Shaping a minibinder against a Bacillota protein domain

A surface that mixes nonpolar side chains, charged groups and β-strands poses several chemical problems at once. A binder must fit the nonpolar patches, accommodate the charges and replace the hydrogen bonds to water that buried polar groups give up. Here the surface belongs to a 6-phospho-N-acetylmuramidase N-terminal domain-containing protein from Bacillota, and the binder has 86 residues. All structures and outcomes below come from computation, not from experiment.

Target sequence: MKRLGISVYPQHSSVEEMKNYIQLAHNNGFDRIFTCLMSLNDAAEKQKLQEVTHFAKNLGFDISADIAPPVFEEMGLTYRDINVLKKEFNLAALRLDMGFSGQEEALMSLDPCDLKVELNISNGTKYVENILSYKANPANIIGCHNFYPLNSQIKRNTLLKKIS

Starting binder: SEDELSEDDLNPEEKKGMKELVKLQKEAKKNGTPPAEVGLKAMSILNKHFEDSDKIVIAFKPFLQYAADEDPNFDPKDVGKLSVYD

Predicted starting complex, target first:
């Protein structure tokens, strides 16, 4: 049985609205949340996301956050400092967007902080195979199939069928 | 059409799920259930009764139409994403 996830974004909703949606999702058997670190524009949005992810983690959600290389530079973090992101945002996984080298994804999978490296399999099977060709810890690597936004759903399903 | 599931494509568990989806759709229309809630409930039913992601996508489409029909200001981002793990 596949695990079900929802998306939350602090830029478009109040903390109360996000908590209500998370609670409704929990009541319907959802246990994953997807969010994004690339669009946090100020301390208020960051604090909103921290509060929401804390609430969700206490309900038993695994939180995955989308990230790209500029976020590491902006925060003054190396790819060996992913435990900072885990603690700050209550994360179970980092979803690695475009711009990493393949070796960098593999390096992050070796970090002992019990944070999963989530790969966007919409990038194709060769993308995943390339990352695994480096020294990686495959026990820390997970795949994610995202079917949303709905206007592109047929295209995403065709890609997922080829990977499966 | 290619965007519909025929009865011949469904195993008994999938048929049970389709019956639950029809009930959900009727109840939601009768009660004016919010599109976000309907979407979460529909996806929960689909995940319980289906393994094939292509069938899930096809079966979910009527619930997208429900959301568009019931709320012209509906934002598709209000519907949860499926997360699938190998």
């Amino acid at each position: 049985m596949k695990r079900l996830g929802i998306s939350v974004y602090p830029q478009h909703s109040s903390v109360e609205e996000m908590k209500n949606y998370i609670q409704l999702a929990h009541n319907n058997g959802f246990d994953r949340i997807f969010t994004c670190l690339m669009s946090l524009n100020d301390a208020a949005e960051k604090q909103k996301l921290q509060e929401v992810t804390h609430f969700a983690k206490n309900l038993g959600f695994d939180i995955s956050a989308d990230i790209a290389p500029p976020v590491f530079e902006e925060m003054g973090l190396t790819y060996r400092d992913i435990n900072v992101l885990k603690k700050e945002f209550n994360l179970a996984a980092l979803r690695l967007d475009m711009g990493f080298s393949g070796q960098e994804e593999a390096l992050m999978s070796l970090d002992p902080c019990d944070l999963k490296v989530e790969l966007n399999i919409s990038n194709g099977t060769k993308y995943v195979e390339n990352i695994l060709s480096y020294k990686a810890n495959p026990a820390n690597i997970i795949g994610c199939h995202n079917f949303y936004p709905l206007n592109s759903q047929i295209k995403r399903n065709t890609l997922l069928k080829k990977i499966s | 059409s290619e965007d519909e599931l025929s009865e011949d494509d469904l195993n008994p568990e999938e048929k049970k799920g389709m019956k639950e989806l029809v009930k959900l759709q009727k109840e939601a229309k009768k009660n004016g259930t919010p599109p976000a809630e309907v979407g979460l409930k529909a996806m929960s039913i689909l995940n319980k009764h289906f393994e094939d992601s292509d069938k899930i996508v096809i079966a979910f489409k009527p619930f997208l139409q429900y959301a568009a029909d019931e709320d012209p200001n509906f934002d598709p981002k209000d519907v949860g994403k499926l997360s699938v793990y190998d």

In the starting model, the binder's second helix lies against target Leu4, Tyr21, Leu24 and Phe30, its third helix meets target Phe147, and a strand near its C terminus runs beside target His145. Each design is made from the best so far, called the template, and compared with it. Mutations are always in the binder.

The first design carries Glu37Arg, in the second helix, where the glutamate rests against target Leu24. Computed binding goes down. The arginine still touches Leu24 and the binder shifts, but the contacts do not explain the loss.

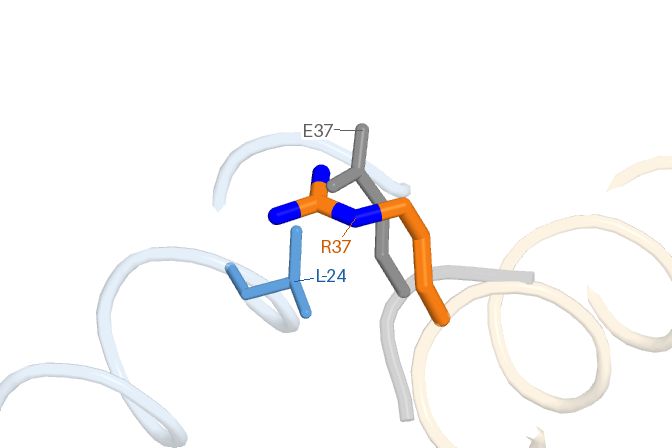
Glu37Arg beside target Leu24, with the old side chain gray, the new one orange and target residues blue. The close-ups each come from a single predicted structure, whose polar contacts are dashed; the description keeps to bonds found in a majority of the models.

Gln65Asn shortens a third-helix side chain that has no lasting contact with the target. Computed binding goes up, and this design becomes the template. Asn65 only grazes target Leu150 and Arg156, but the binder resettles and gains backbone hydrogen bonds from Lys81 to target Ser7 and from Asp86 to target Gly143. The benefit is probably indirect, through fuller strand pairing.

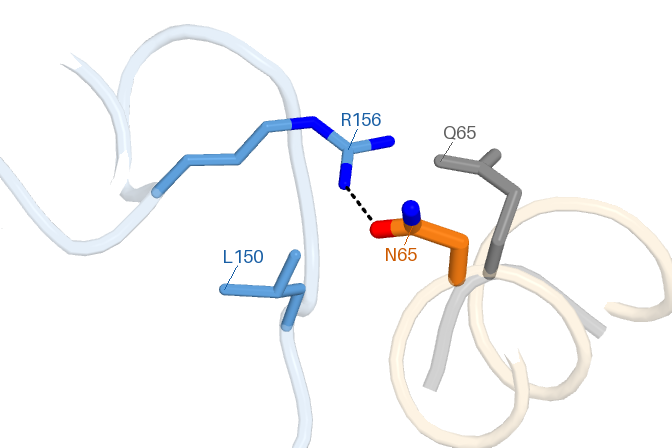
Gln65Asn near target Leu150 and Arg156, with the old binder superposed on the new pose.

Tyr85Asp alters a strand residue that pairs with the backbone of target Arg3, lies against Arg3, Arg32, Glu118, Ile142 and Cys144, and hydrogen-bonds to Glu118. Computed binding goes down sharply. The aspartate holds no stable contact, and the displaced strand loses its backbone bonds to target Ser7 and Phe147. The large ring appears to anchor the strand in a way a small carboxylate cannot.

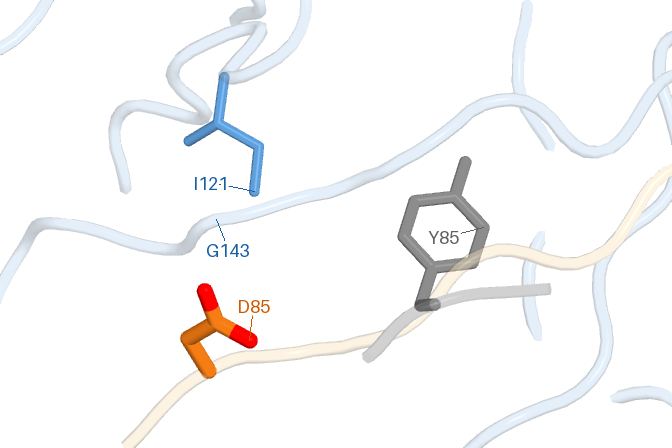
Tyr85Asp with target Ile121 and Gly143, the old binder superposed.

Ser53Trp/Leu64Tyr/Asn65Glu changes the third helix, where Ser53 touches target His145, Leu64 meets target Leu150, and Asn65 makes only glancing contact. Computed binding goes down. The tryptophan reaches target Lys2, His145 and Phe147, the tyrosine adds Pro149, and the glutamate finds no partner. Meanwhile the binder moves, and its Tyr85 no longer packs against target Arg3. Added bulk may disturb the fit, though no single mutation can be blamed.

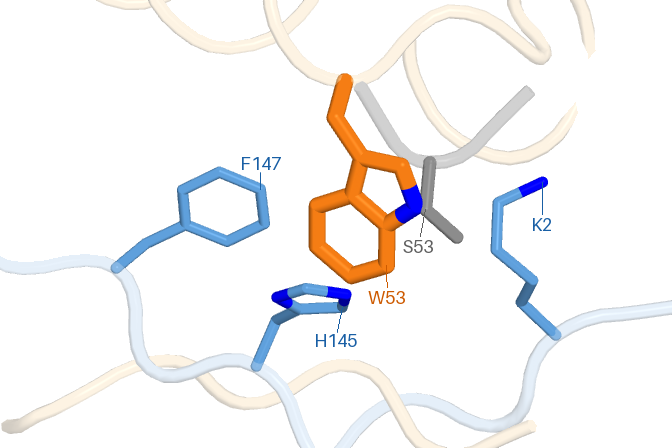
Ser53Trp with target Lys2, His145 and Phe147.

Ala68Lys puts a charge at a third-helix position with no persistent target contact. Computed binding is essentially unchanged, and the template is kept. The lysine also stays clear of the target, which probably explains the indifference.

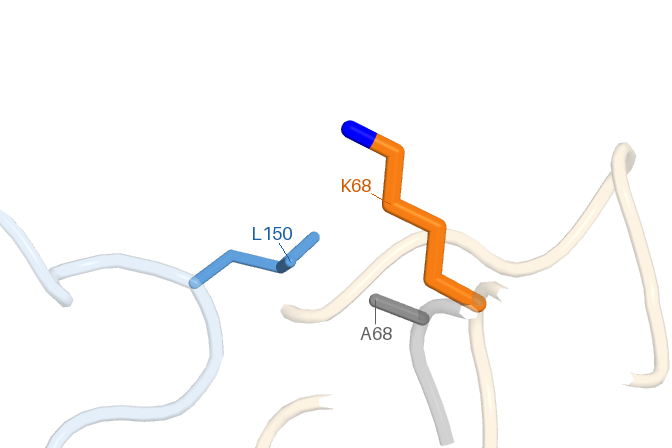
Ala68Lys with target Leu150, the old binder superposed.

Asn47Leu/Lys81His/Ser83Ile replaces three polar residues. Asn47 bonds to the backbone of target Lys2, Lys81 pairs with target Ser7, and Ser83 pairs with target Gly5 while also bonding to Asn146. Computed binding goes far down. The leucine lies against target Lys2 and Leu4 without the hydrogen bond, and His81 and Ile83 merely brush the surface. Lost strand pairing is a likely cause, although the mutations' effects cannot be separated.

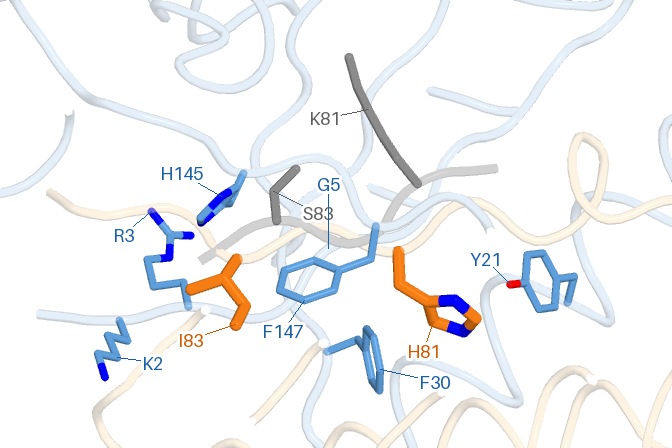
Lys81His and Ser83Ile among target residues including Arg3, Gly5, Phe30 and Phe147.

Lys81Gln removes a positive charge near target Arg95, at a residue that also touches target Tyr148. Computed binding holds about level, so the lysine stays. The glutamine keeps the backbone bonds to target Ser7, contacts Phe34 and Asn146, and hydrogen-bonds to Arg95 and Tyr148. Apparently the charge repulsion costs little, or the new bonds only repay those lost to water.

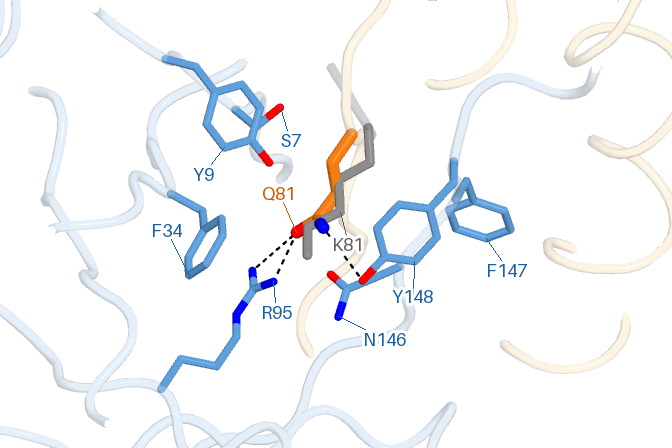
Lys81Gln with target Ser7, Phe34, Arg95, Asn146 and Tyr148.

Asp86Gln changes the terminal residue, which pairs with the backbone of target Gly143 and hydrogen-bonds to His145. Here computed binding goes down. The backbone bond survives, but the His145 bond is lost and the binder shifts. A short carboxylate seems well placed to accept a hydrogen bond there.

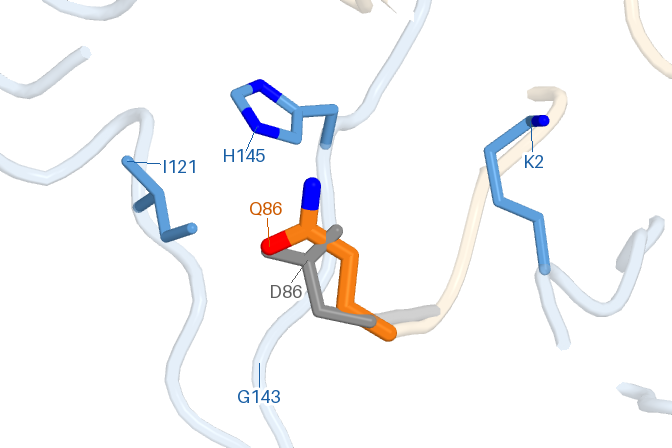
Asp86Gln with target Lys2, Ile121, Gly143 and His145.

Lys81Trp substitutes a large ring for the lysine beside target Ser7, Arg95 and Tyr148. There is no appreciable change in computed binding, and the template stands. The tryptophan lies against target Ser7, Asn146 and Tyr148 with the backbone bonds intact. This position seems to accept very different side chains so long as the pairing holds.

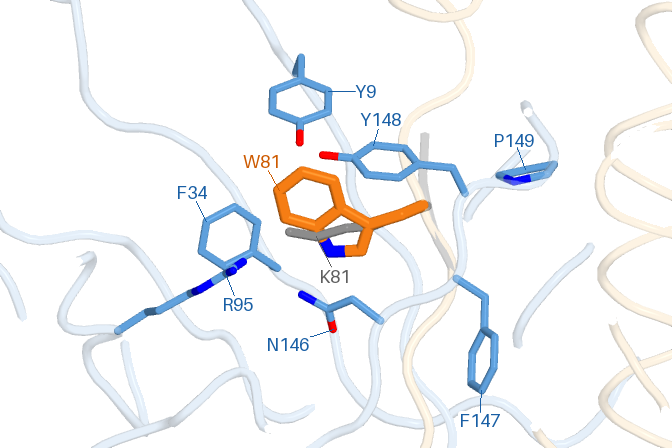
Lys81Trp with target Tyr9, Arg95, Asn146 and Tyr148.

In Lys41Leu/Phe74Trp/Asp86Glu, the original lysine skims target Asn28, the phenylalanine skims target Leu150, and the aspartate bonds to target Gly143 and His145. Computed binding goes down. Leu41 remains marginal, Trp74 meets target Pro149, and Glu86 loses the His145 bond despite keeping the charge. The parallel with Asp86Gln suggests that length matters, though the other mutations may contribute.

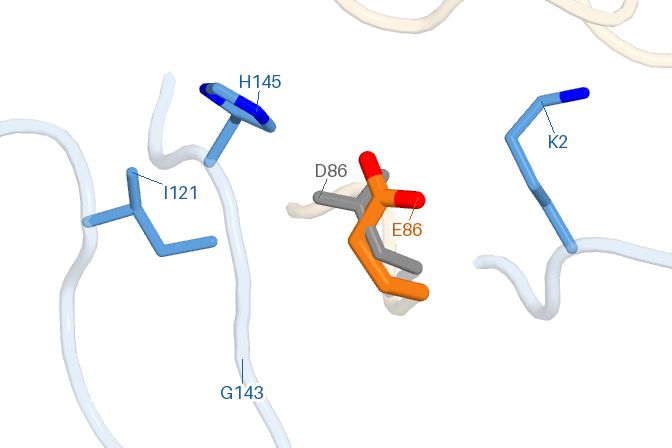
Asp86Glu with target Lys2, Ile121, Gly143 and His145.

Met43Leu/Phe74Leu/Lys81Arg replaces a methionine lying against target Leu4, Phe30 and Phe147, the phenylalanine near target Leu150, and the lysine paired with target Ser7. Computed binding goes down with this combination. Leu43 misses Phe147, Leu74 has no regular contact, and the backbone of Arg81 pairs with target Gly5 instead. Altered pairing and thinner nonpolar packing are both plausible causes.

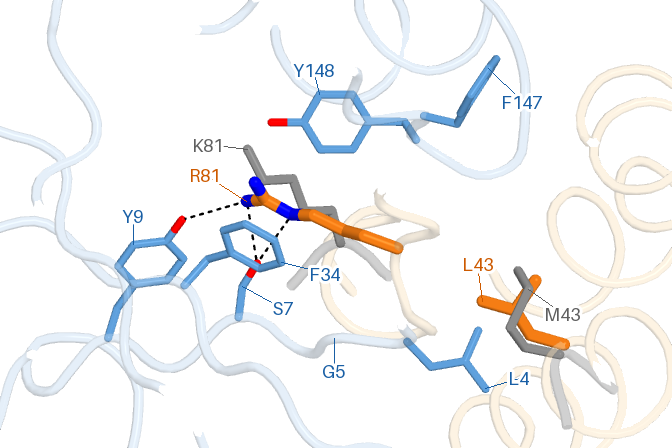
Lys81Arg and Met43Leu with target Leu4, Gly5, Ser7 and Phe147, the old binder superposed.

Asp78Leu falls in the loop before the strand, where the aspartate has no settled partner. Computed binding goes down. The leucine rests on target Tyr21 and bonds to it through the backbone, but binder Lys81 switches from target Ser7 to Gly5, and binder Phe60 leaves target Phe147. The new contact may pull the strand out of its preferred alignment.

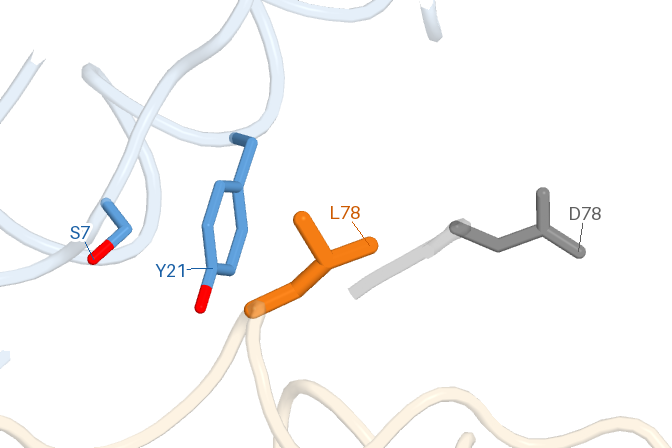
Asp78Leu with target Ser7 and Tyr21, the old binder superposed.

Ile56Val/Pro76Tyr/Tyr85Arg changes an isoleucine that grazes target Lys2 and Phe147, a proline on target Asn151, and the tyrosine beside target Arg32 and Glu118. The result is that computed binding goes down. Val56 and Tyr76 lack stable contacts, Arg85 sits near the like charge of target Arg32, and the strand loses its bond to target Phe147. As with Tyr85Asp, removal of the ring is a likely cause, though it is not isolated here.

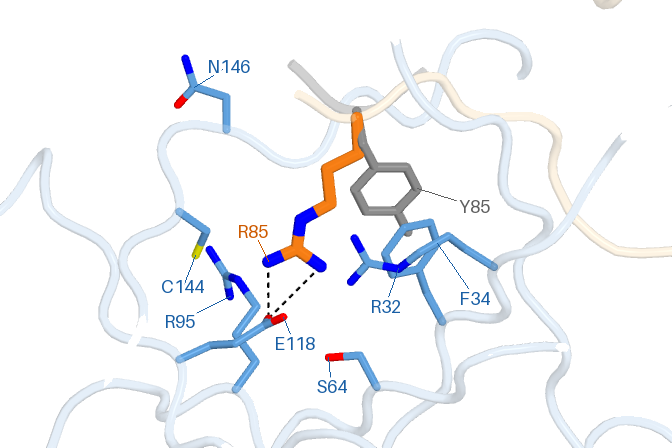
Tyr85Arg with target Arg32, Arg95, Glu118 and Cys144, the old binder superposed.

Pro62Glu/Tyr66Phe/Lys81Asp alters two third-helix residues without lasting target contacts and reverses the charge near target Arg95. Computed binding goes up, making this the new template. Phe66 settles against target Asn157, Leu160, Lys161 and Ser164, Glu62 grazes the same region, and binder Met18 reaches target Leu159. Asp81 keeps the Ser7 pairing and hydrogen-bonds to target Tyr9. Because removing the lysine's charge did little before, the packing around target Leu160 is an attractive explanation, but the credit belongs to the three mutations together.

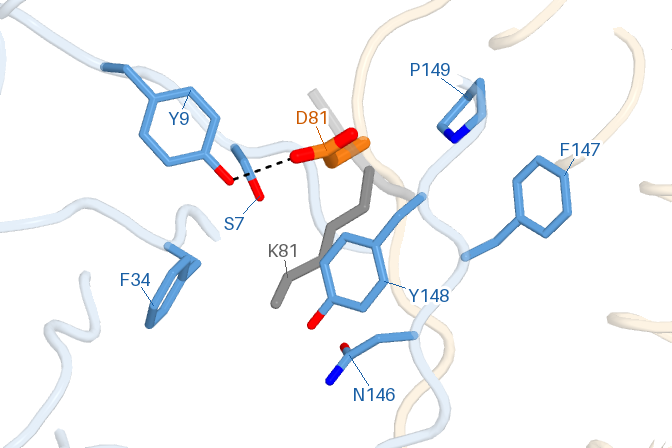
Lys81Asp with target Ser7, Tyr9 and Tyr148.

Lys19Arg/Asp54Asn/Leu82Arg replaces a lysine on target Ile163, an aspartate bonded to target His145, and a strand leucine that contacts target Ile6 and Phe30 while pairing with Phe147. Computed binding goes down steeply. Arg19 keeps its contact, Asn54 loses its bond, and Arg82 abandons the leucine's partners for a backbone bond to target His12. The cost of burying a charge in a nonpolar site probably dislodges the strand, although the other mutations may share the blame.

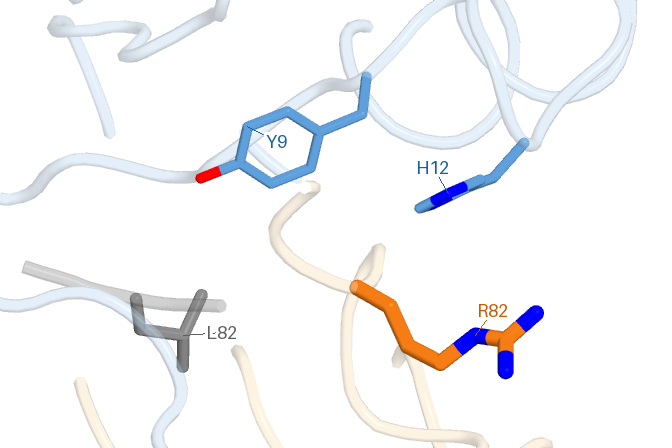
Leu82Arg with target Tyr9 and His12, the old binder superposed.

The best design is therefore Pro62Glu/Gln65Asn/Tyr66Phe/Lys81Asp. Its computed binding is far above that of the starting binder, and its interface is predicted with confidence.

Final binder: SEDELSEDDLNPEEKKGMKELVKLQKEAKKNGTPPAEVGLKAMSILNKHFEDSDKIVIAFKEFLNFAADEDPNFDPKDVGDLSVYD

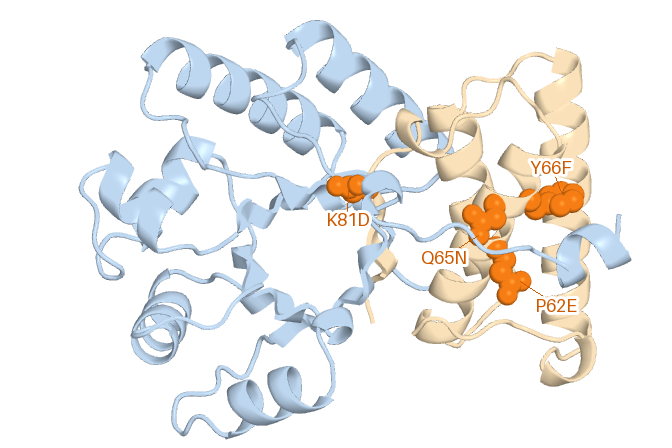
The final complex, with the target pale blue, the binder pale orange and the side chains that differ from the start as orange spheres.

For this target, the predictions favor a binder strand, positions 81 to 85 together with Asp86, that pairs with target Arg3, Gly5 and Ser7 on one side and Gly143, His145 and Phe147 on the other. They favor tyrosine at 85, a nonpolar residue such as leucine at 82, and a short carboxylate at 86. Serine at 83 supplies hydrogen bonds, while 81 tolerates variety if its backbone stays with target Ser7.

Around the strand, the preferred model uses nonpolar binder residues 40 and 43 to cover target Phe30, 60 and 64 to cover target Phe147, and 18, 63 and 66 to cover target Leu160. It also keeps binder Asn47 bonded to target Lys2, and the short asparagine at 65. The predictions argue against charged residues at 82 or 85, and against larger or more nonpolar side chains that gain a local contact while displacing the strand.